User: The target is an outer membrane protein beta-barrel domain-containing protein from Bacteroidota: MKHALTALLFAITLSAFGQASVAYYPFNNLITVSTNADRAFWVDARVQTNTVFGSLSTTICPMVNVARKAQVNYYTGLGVRFNALNGIDDRDVLEGYSLHVGVRIKPLLMVPNLRVAFELAPYSRKDFKTGNLQSFLGLVYQFSKK

The starting design is a 76-residue minibinder: DEFFILAFIFQLADNEQQYRHYQEMLEELQEMRARGEGGEEVEERIREVRRMLRMMRRPMATIREILRVLLIRHHN

The predicted pose of the binder on its target:
């Protein structure tokens, strides 16, 4: 509970300085907050909004924009998924790892802060015995003062 | 339209894989119940998985409908 409020307050603070983005991926029930995603290096924090069994799954993703063009950014990155609630129950906090490859595009030239994101992210549990290919399609608002 | 058609195809595939995963989980839980294992905890897990399966059906139907519309427009 309080970690979600802290993340929200952090996102509001970053947005006031124009150094953040927020995104919603409706088909994955995922809300994200990142540092300025127009820079070469950025970090994305992702929180699942609907979970089975009462867990709170969070992924931290360092990202690199490998090509930045006027209407599209191509990016790649790594993800580490963890669940802090597992630490309370003496379970492993670390759940797994993922690789991320994606694009963020500006579909409306008149509204450049609004972006559409499409991303593929192969995921593996930490034991490397199971995994799947994740797909993310969502809407991004990039806060920008500059 | 080609970007969005591709994006929704991948998203549908991901959602379908997740749906199958929960179906398998339900089958395992139902086998545990049939063996007489479980009591309240297994019953609660069965209810949660069934709820998740019901909740996933609408998003997948939405994606399929969007793809149908986009494919019609792409061919025209």
């Amino acid at each position: 509970m309080k970690h979600a409020l802290t993340a929200l307050l952090f996102a509001i603070t970053l947005s006031a300085f124009g150094q953040a983005s927020v995104a919603y991926y409706p088909f994955n029930n995922l809300i994200t907050v990142s540092t300025n995603a127009d820079r070469a290096f950025w970090v994305d924090a992702r929180v699942q909004t609907n979970t089975v069994f009462g867990s709170l799954s969070t992924t931290i993703c360092p990202m690199v924009n490998v090509a930045r063009k006027a209407q599209v950014n191509y990016y790649t990155g790594l993800g580490v998924r963890f669940n802090a609630l597992n630490g309370i129950d003496d379970r492993d906090v670390l759940e797994g790892y993922s690789l991320h490859v994606g694009v963020r595009i500006k579909p409306l030239l008149m509204v450049p802060n609004l972006r559409v994101a499409f991303e593929l992210a192969p995921y593996s549990r930490k034991d490397f015995k199971t995994g799947n290919l994740q797909s993310f399609l969502g809407l991004v608002y990039q806060f920008s003062k500059k | 339209d080609e970007f969005f058609i591709l994006a929704f195809i991948f998203q549908l595939a991901d959602n379908e894989q997740q749906y199958r995963h929960y179906q398998e989980m339900l089958e395992e839980l139902q086998e545990m119940r049939a063996r007489g294992e479980g009591g309240e905890e297994v019953e609660e897990r069965i209810r949660e998985v069934r709820r998740m399966l019901r909740m996933m059906r609408r998003p997948m139907a939405t994606i399929r409908e969007i793809l149908r519309v986009l494919l019609i427009r792409h061919h025209n």

How does it sit on the target?

Model: All structures and binding effects here come from computed predictions, not laboratory measurements. The binder's first helix lies across the target's strands. Its Phe3, Ala7, Phe8 and Phe10 cover a hydrophobic patch around target Phe118 and Leu137, while its Gln11 and Asp14 hydrogen-bond to the strand backbone. Binder Tyr22 and Met25, with Arg45, Met52 and Ile63 from the second helix, meet the target loops bearing Phe27, Val52 and Phe53.

User: Does mutating the binder with Asp14→His, Asn15→Tyr and Met25→Val reduce its affinity?

Model: Yes, predicted affinity drops sharply. Asp14 bonded to the backbone of target Ser135, Asn15 grazed target Phe27, and Met25 rested on target Phe53. The mutant cannot be placed reliably, so its contacts are unknown. The start remains the working design.

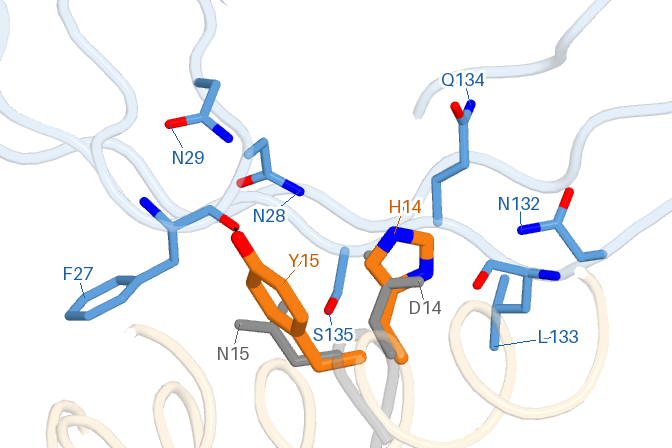
Asp14→His and Asn15→Tyr near target Phe27, Gln134 and Ser135, with old side chains gray, new ones orange and target residues blue. The close-ups each come from a single predicted structure, whose polar contacts are dashed; the description keeps to bonds found in a majority of the models.

User: How do Ala7→Thr, Gln17→Asn and Val49→Ile change affinity?

Model: They probably lower it, by the prediction, and are dropped. Ala7 nestled against target Phe118 and Leu137, whereas the other two made only glancing contact. No dependable pose emerges, but branched, polar threonine may fit that greasy spot poorly.

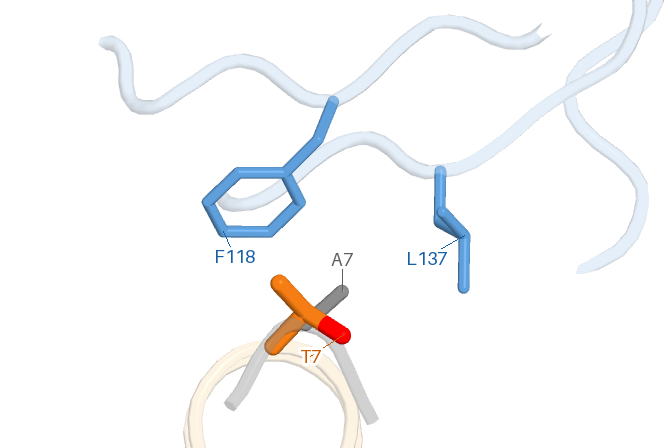
Ala7→Thr beside target Phe118 and Leu137.

User: Does binding get worse or better with Ala7→Glu, Gln17→Asn and Glu48→Ser?

Model: Worse, the prediction suggests, so the working design stays. Glu48 only brushed target Val52. A charge at position 7, facing the hydrophobic patch, seems the likelier problem, though the new pose is uncertain.

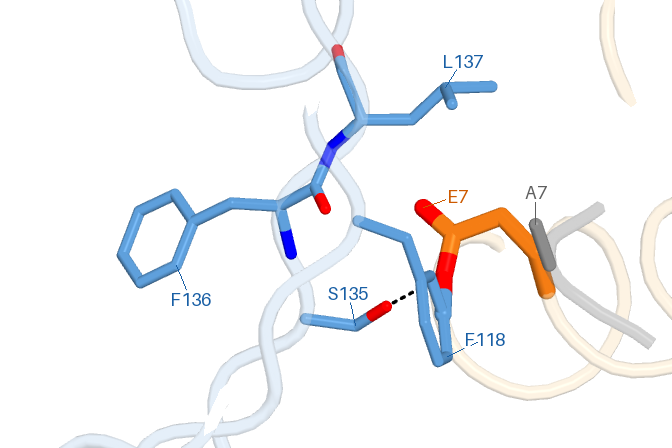
Ala7→Glu near target Phe118, Ser135 and Leu137.

User: Hypothetically, would Asn15→Asp, Gln17→Arg and Met52→Phe make binding worse or better?

Model: Much worse, as modelled, and none is kept. Met52 lay against target Asn50 and Val52, where a rigid ring might fit less easily than a flexible chain. With two peripheral charges also added and no trustworthy pose, the cause stays open.

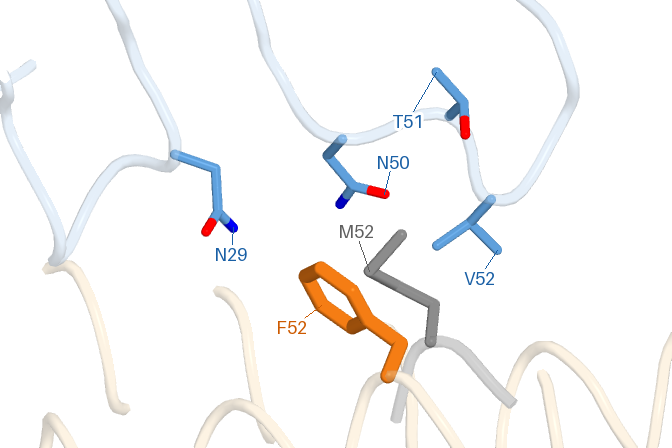
Met52→Phe near target Asn50, Thr51 and Val52.

User: Do Gln11→Pro, Arg45→Met and Ile63→Met reduce affinity?

Model: Yes, computed affinity falls steeply, and the design is set aside. Gln11 hydrogen-bonded to target Asn28 and the backbone of target Ser135 and Leu137, while Arg45 and Ile63 touched target Phe53 and Phe27, respectively. The new contacts are unresolved, but proline lacks glutamine's amide and may kink the helix.

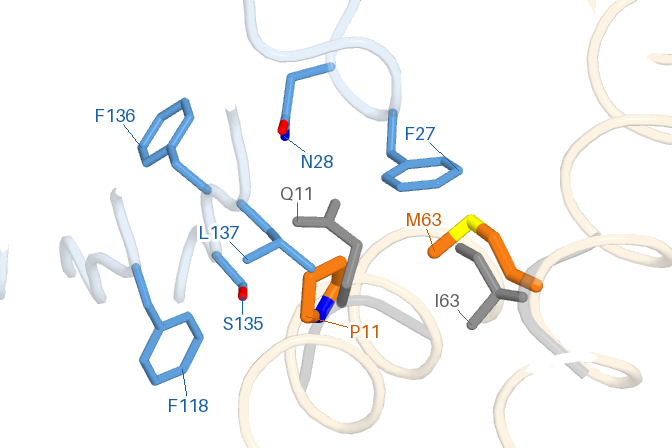
Gln11→Pro and Ile63→Met laid onto the earlier pose, near target Phe27, Asn28 and Ser135.

User: What do Phe3→Pro, Phe8→Gln and Phe10→Tyr do to affinity?

Model: They are expected to lower it greatly, so the phenylalanines stay. Together those rings covered target Phe27, Val103, Ile105, Phe118, Leu120 and Leu137. The mutant finds no convincing position, plausibly because so much nonpolar surface is gone.

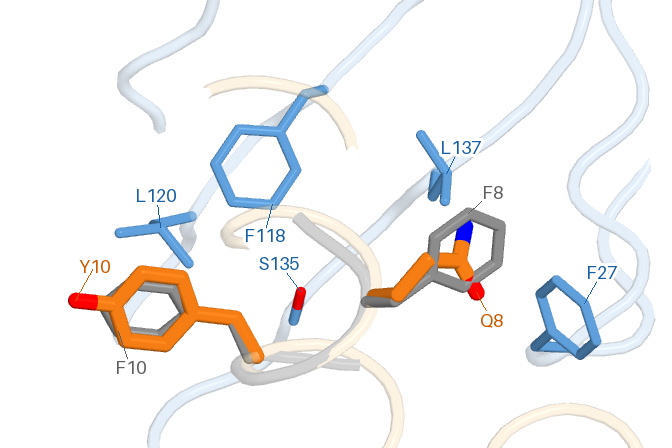
Phe10→Tyr and Phe8→Gln laid onto the earlier pose, near target Phe27, Phe118, Leu120 and Leu137.

User: Can you tell me whether binding gets worse or better with Phe4→Tyr?

Model: Better, most likely, according to the prediction. Phe4 only skimmed target Val116, whereas tyrosine settles against target Ile105, perhaps extending the first helix's cover of the hydrophobic patch. This becomes the working design.

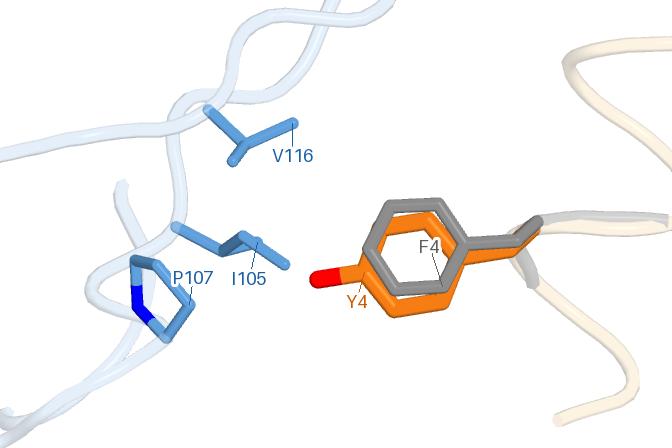
Phe4→Tyr near target Ile105, Pro107 and Val116.

User: Would Pro59→Asn make binding worse or better?

Model: Neither, as computed. Asparagine sits against target Phe27, which proline hardly reached. Binder Gln11 gains a bond to target Ser135 and binder Met55 meets target Asn29, but binder Asp14 loses its hold on target Gln134 and Ser135. These shifts may cancel, and Pro59 stays.

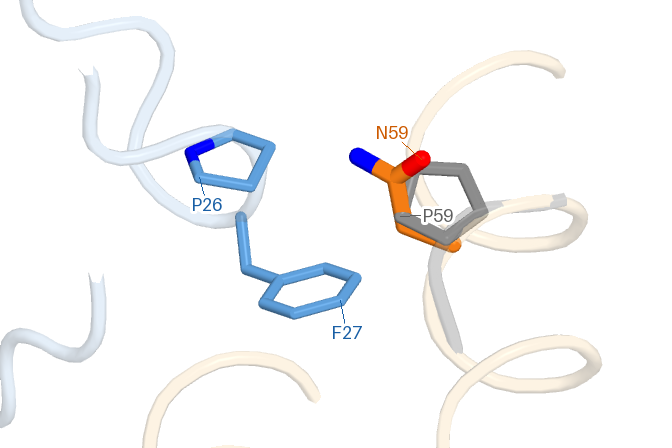
Pro59→Asn beside target Pro26 and Phe27.

User: Does Val49→Ile alone reduce affinity?

Model: No, predicted affinity seems steady. Either side chain leans on target Phe53 from the second helix, so the extra carbon apparently adds little. The working design keeps valine.

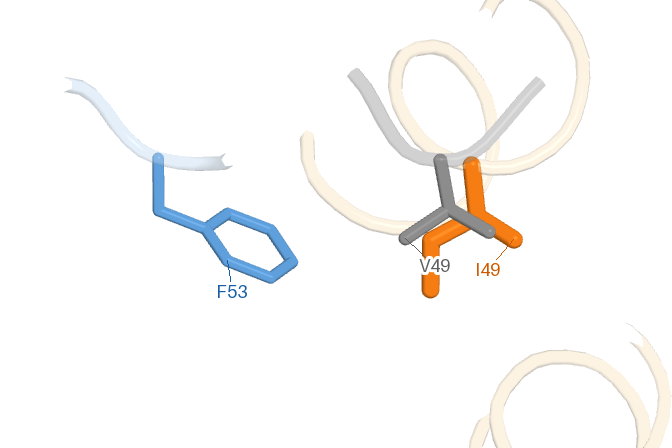
Val49→Ile beside target Phe53.

User: How do Phe8→His, Asp14→Pro and Tyr22→His change affinity?

Model: They lower it greatly in the model and are discarded. Phe8 contacted target Phe27 and Leu137, Asp14 held target Gln134 and Ser135, and Tyr22 met target Val52. There is no reliable new pose, but histidines are more polar partners for hydrophobic residues, and a mid-helix proline may distort the binder.

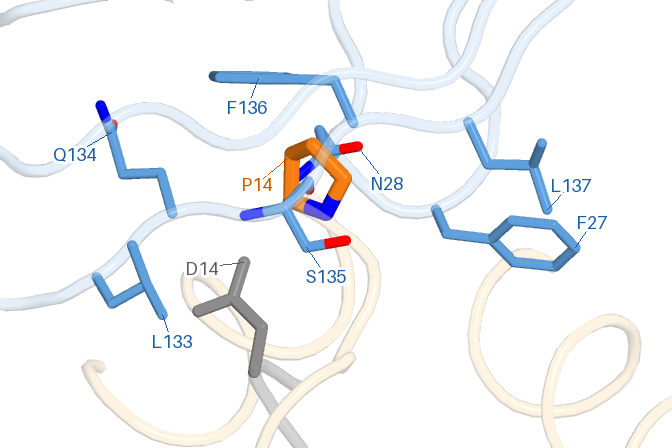
Asp14→Pro laid onto the earlier pose, near target Leu133, Gln134 and Ser135.

User: Is binding worse or better with Phe8→Met?

Model: Worse, by the prediction, so Phe8 remains. Its ring lay against target Phe27 and Leu137, and methionine's placement is unclear. Since both are hydrophobic, this single mutation suggests that the flat aromatic shape matters too.

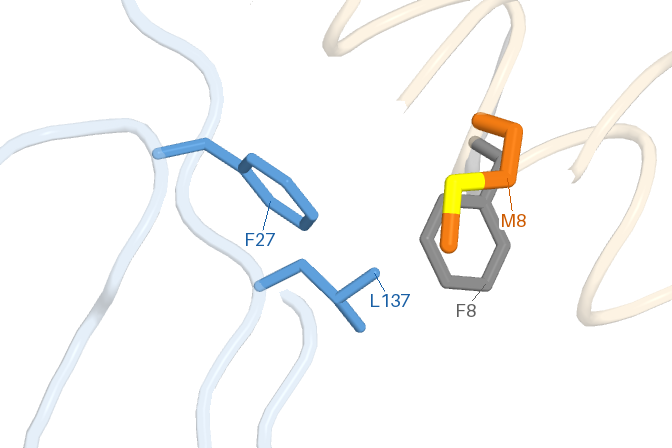
Phe8→Met beside target Phe27 and Leu137.

User: Hypothetically, would Asp14→Tyr, Glu48→Asp and Val49→Ile make binding worse or better?

Model: Better, as modelled, and all three enter the working design. Tyr14 gives up aspartate's backbone bond but spreads over target Leu133, Gln134 and Ser135. Binder Gln11 gains bonds to target Ser135 and the backbone of target Phe136, and binder Gln18 bonds to target Asn132. The shorter Asp48 eases off target Phe53, while Ile49 stays against it. Tyrosine's broader reach is a plausible contributor, but no design isolates it.

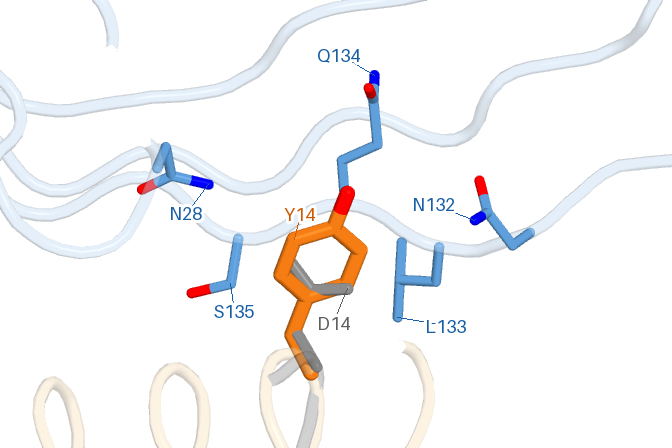
Asp14→Tyr near target Leu133, Gln134 and Ser135.

User: Do Ala7→Pro, Tyr22→Gln and Asp48→Gln reduce affinity?

Model: No, computed affinity looks steady, and they are not adopted. Compact proline keeps alanine's contacts with target Phe118 and Leu137, and position 22 has no stable contact either way. Gln48 gains a bond to the backbone of target Phe53, possibly offsetting binder Phe3 lifting off the hydrophobic patch.

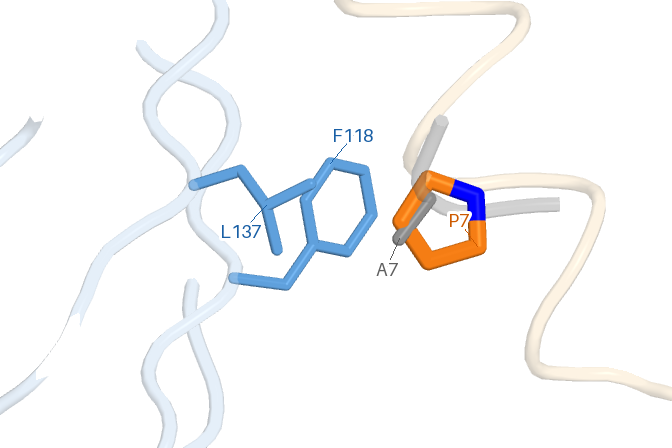
Ala7→Pro beside target Phe118 and Leu137.

User: How do Gln11→Leu, Tyr14→Trp and Arg51→Tyr affect affinity?

Model: They are predicted to lower it sharply, leaving the working design unchanged. Arg51 had no lasting contact, but Gln11 bonded to target Asn28 and Ser135 through Leu137, which leucine's side chain cannot do. Tryptophan may also be too bulky for Tyr14's place. Without a credible pose, both explanations are inferences.

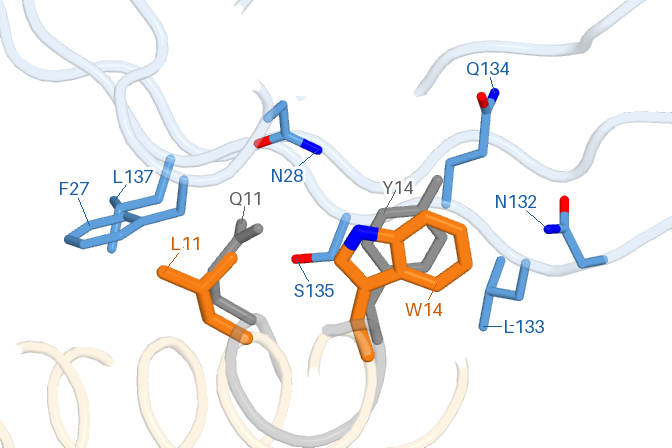
Tyr14→Trp and Gln11→Leu laid onto the earlier pose, near target Asn28, Gln134 and Ser135.

User: Does binding get worse or better with Ala7→Leu, Tyr14→Trp and Asp48→Gly?

Model: Far worse, the model indicates, so none carries forward. Ala7 and Tyr14 both sat against the strands, where larger replacements might crowd the interface. Asp48 made little contact, but glycine could loosen the second helix. The pose is too uncertain to tell.

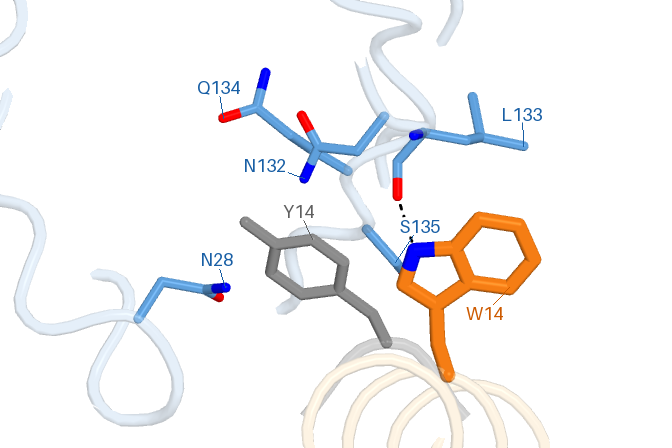
Tyr14→Trp near target Leu133, Gln134 and Ser135.

User: Would Tyr4→Phe, Gln18→Glu and Asp48→Ala make binding worse or better?

Model: Neither, as predicted, and the working design stands. Glu18 preserves the bond to target Asn132, and position 48 remains marginal. Tyr4 only grazes the target in this working design, which may be why losing that touch with phenylalanine shows no clear cost here.

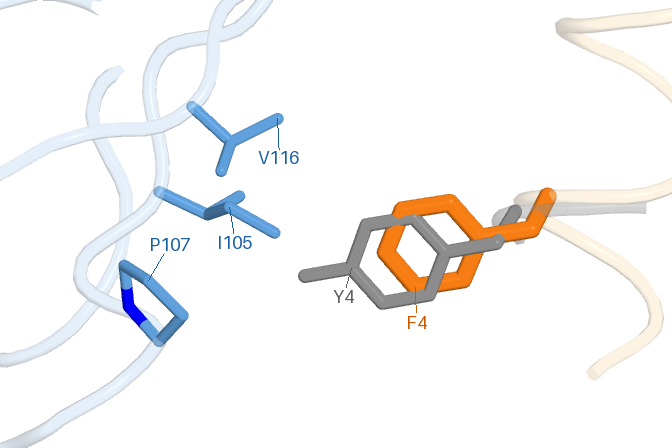
Tyr4→Phe near target Ile105, Pro107 and Val116.

User: Do Asn15→Arg, Tyr22→Phe and Ile63→Val reduce affinity?

Model: Yes, modelled affinity falls a long way, and they are left out. Asn15 bonded to the backbone of target Phe27 and Ile63 pressed on the same residue, while Tyr22 had no consistent partner. The new arrangement is unresolved, but a long arginine and a shortened valine could both disturb the hold on that loop.

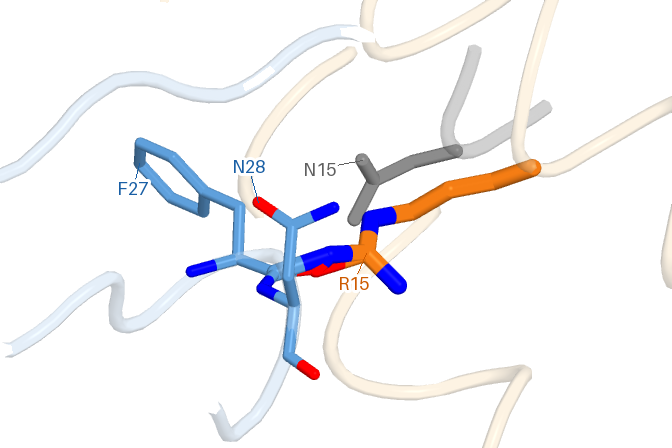
Asn15→Arg beside target Phe27 and Asn28.

User: How do Ala7→Arg, Met52→Phe and Ile63→Ser change affinity?

Model: The expected result is a large decrease, so the working design holds. The original residues met hydrophobic partners: target Phe118 and Leu137, Val52, and Phe27, respectively. No firm pose results, though charged arginine and small, polar serine both seem poor matches for such surfaces.

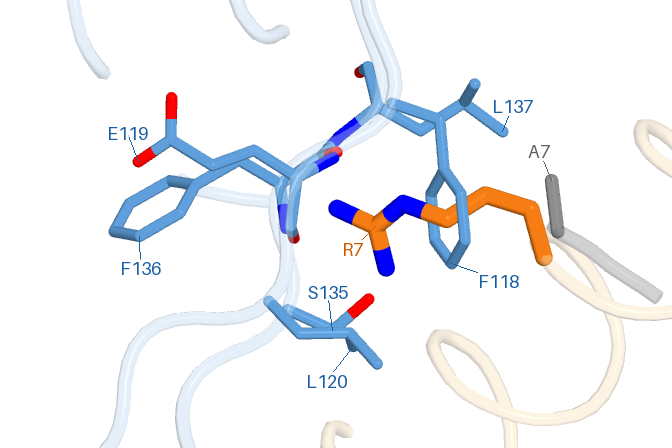
Ala7→Arg laid onto the earlier pose, near target Phe118, Leu120 and Leu137.

User: Can you tell me whether binding gets worse or better with Gln18→Arg, Val42→Gly and Pro59→His?

Model: Much better, according to the prediction, and this becomes the working design. His59 rests on target Phe27, which proline only brushed, perhaps a favorable pairing of rings. Binder Asp48 now meets target Val52 and bonds to the backbone of target Phe53, and binder Arg51 bonds to target Asn50. Arg18 loses the bond to target Asn132, and position 42 has no stable contact before or after. The second helix seems better seated, though no single mutation can take the credit.

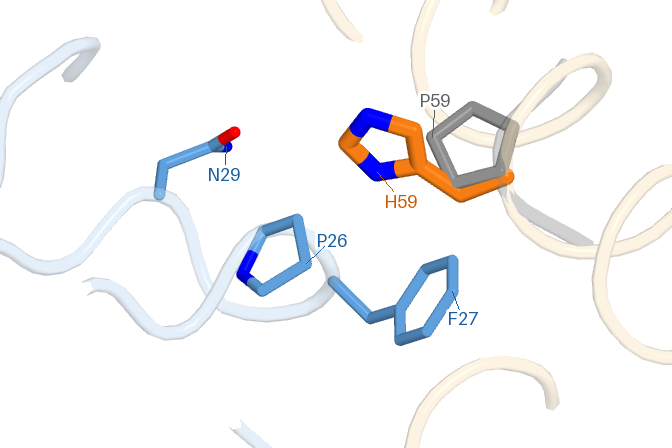
Pro59→His near target Pro26, Phe27 and Asn29.

User: Which design is best overall?

Model: That last one, which is predicted to bind far better than the start. It carries Phe4→Tyr, Asp14→Tyr, Gln18→Arg, Val42→Gly, Glu48→Asp, Val49→Ile and Pro59→His, and its interface is modelled with confidence.

Its sequence is: DEFYILAFIFQLAYNEQRYRHYQEMLEELQEMRARGEGGEEGEERIRDIRRMLRMMRRHMATIREILRVLLIRHHN

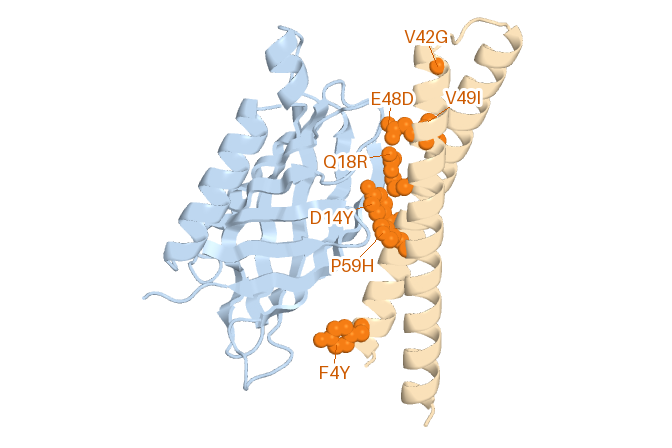
The whole final complex, with the target pale blue, the binder pale orange and side chains that differ from the start as orange spheres.

User: What does this target want from a binder?

Model: The predictions favor an aromatic helix face against the strands. Binder Phe3, Tyr4, Phe8 and Phe10 surround a compact Ala7, covering target Ile105, Phe118, Leu120 and Leu137. Alongside them, binder Gln11 supplies an amide that bonds to the target's strand backbone, and binder Tyr14 lies over target Leu133 to Ser135.

At the loops, they favor enclosing target Phe27 with rings at binder positions 8 and 59, a hydrophobic Ile63 and a short, hydrogen-bonding Asn15. The target loop from Asn50 to Phe53 takes both nonpolar contact, from binder Tyr22, Met25, Ile49 and Met52, and hydrogen bonds, from binder Asp48 and Arg51.

In the binder, they argue against losing the ring at 8 or the amide at 11, large or polar residues at 7, proline at 11 or 14, tryptophan at 14, phenylalanine at 52, and replacing Asn15 or Ile63. Only the warning about position 8 rests on a single mutation. The others come from combined changes and are less certain.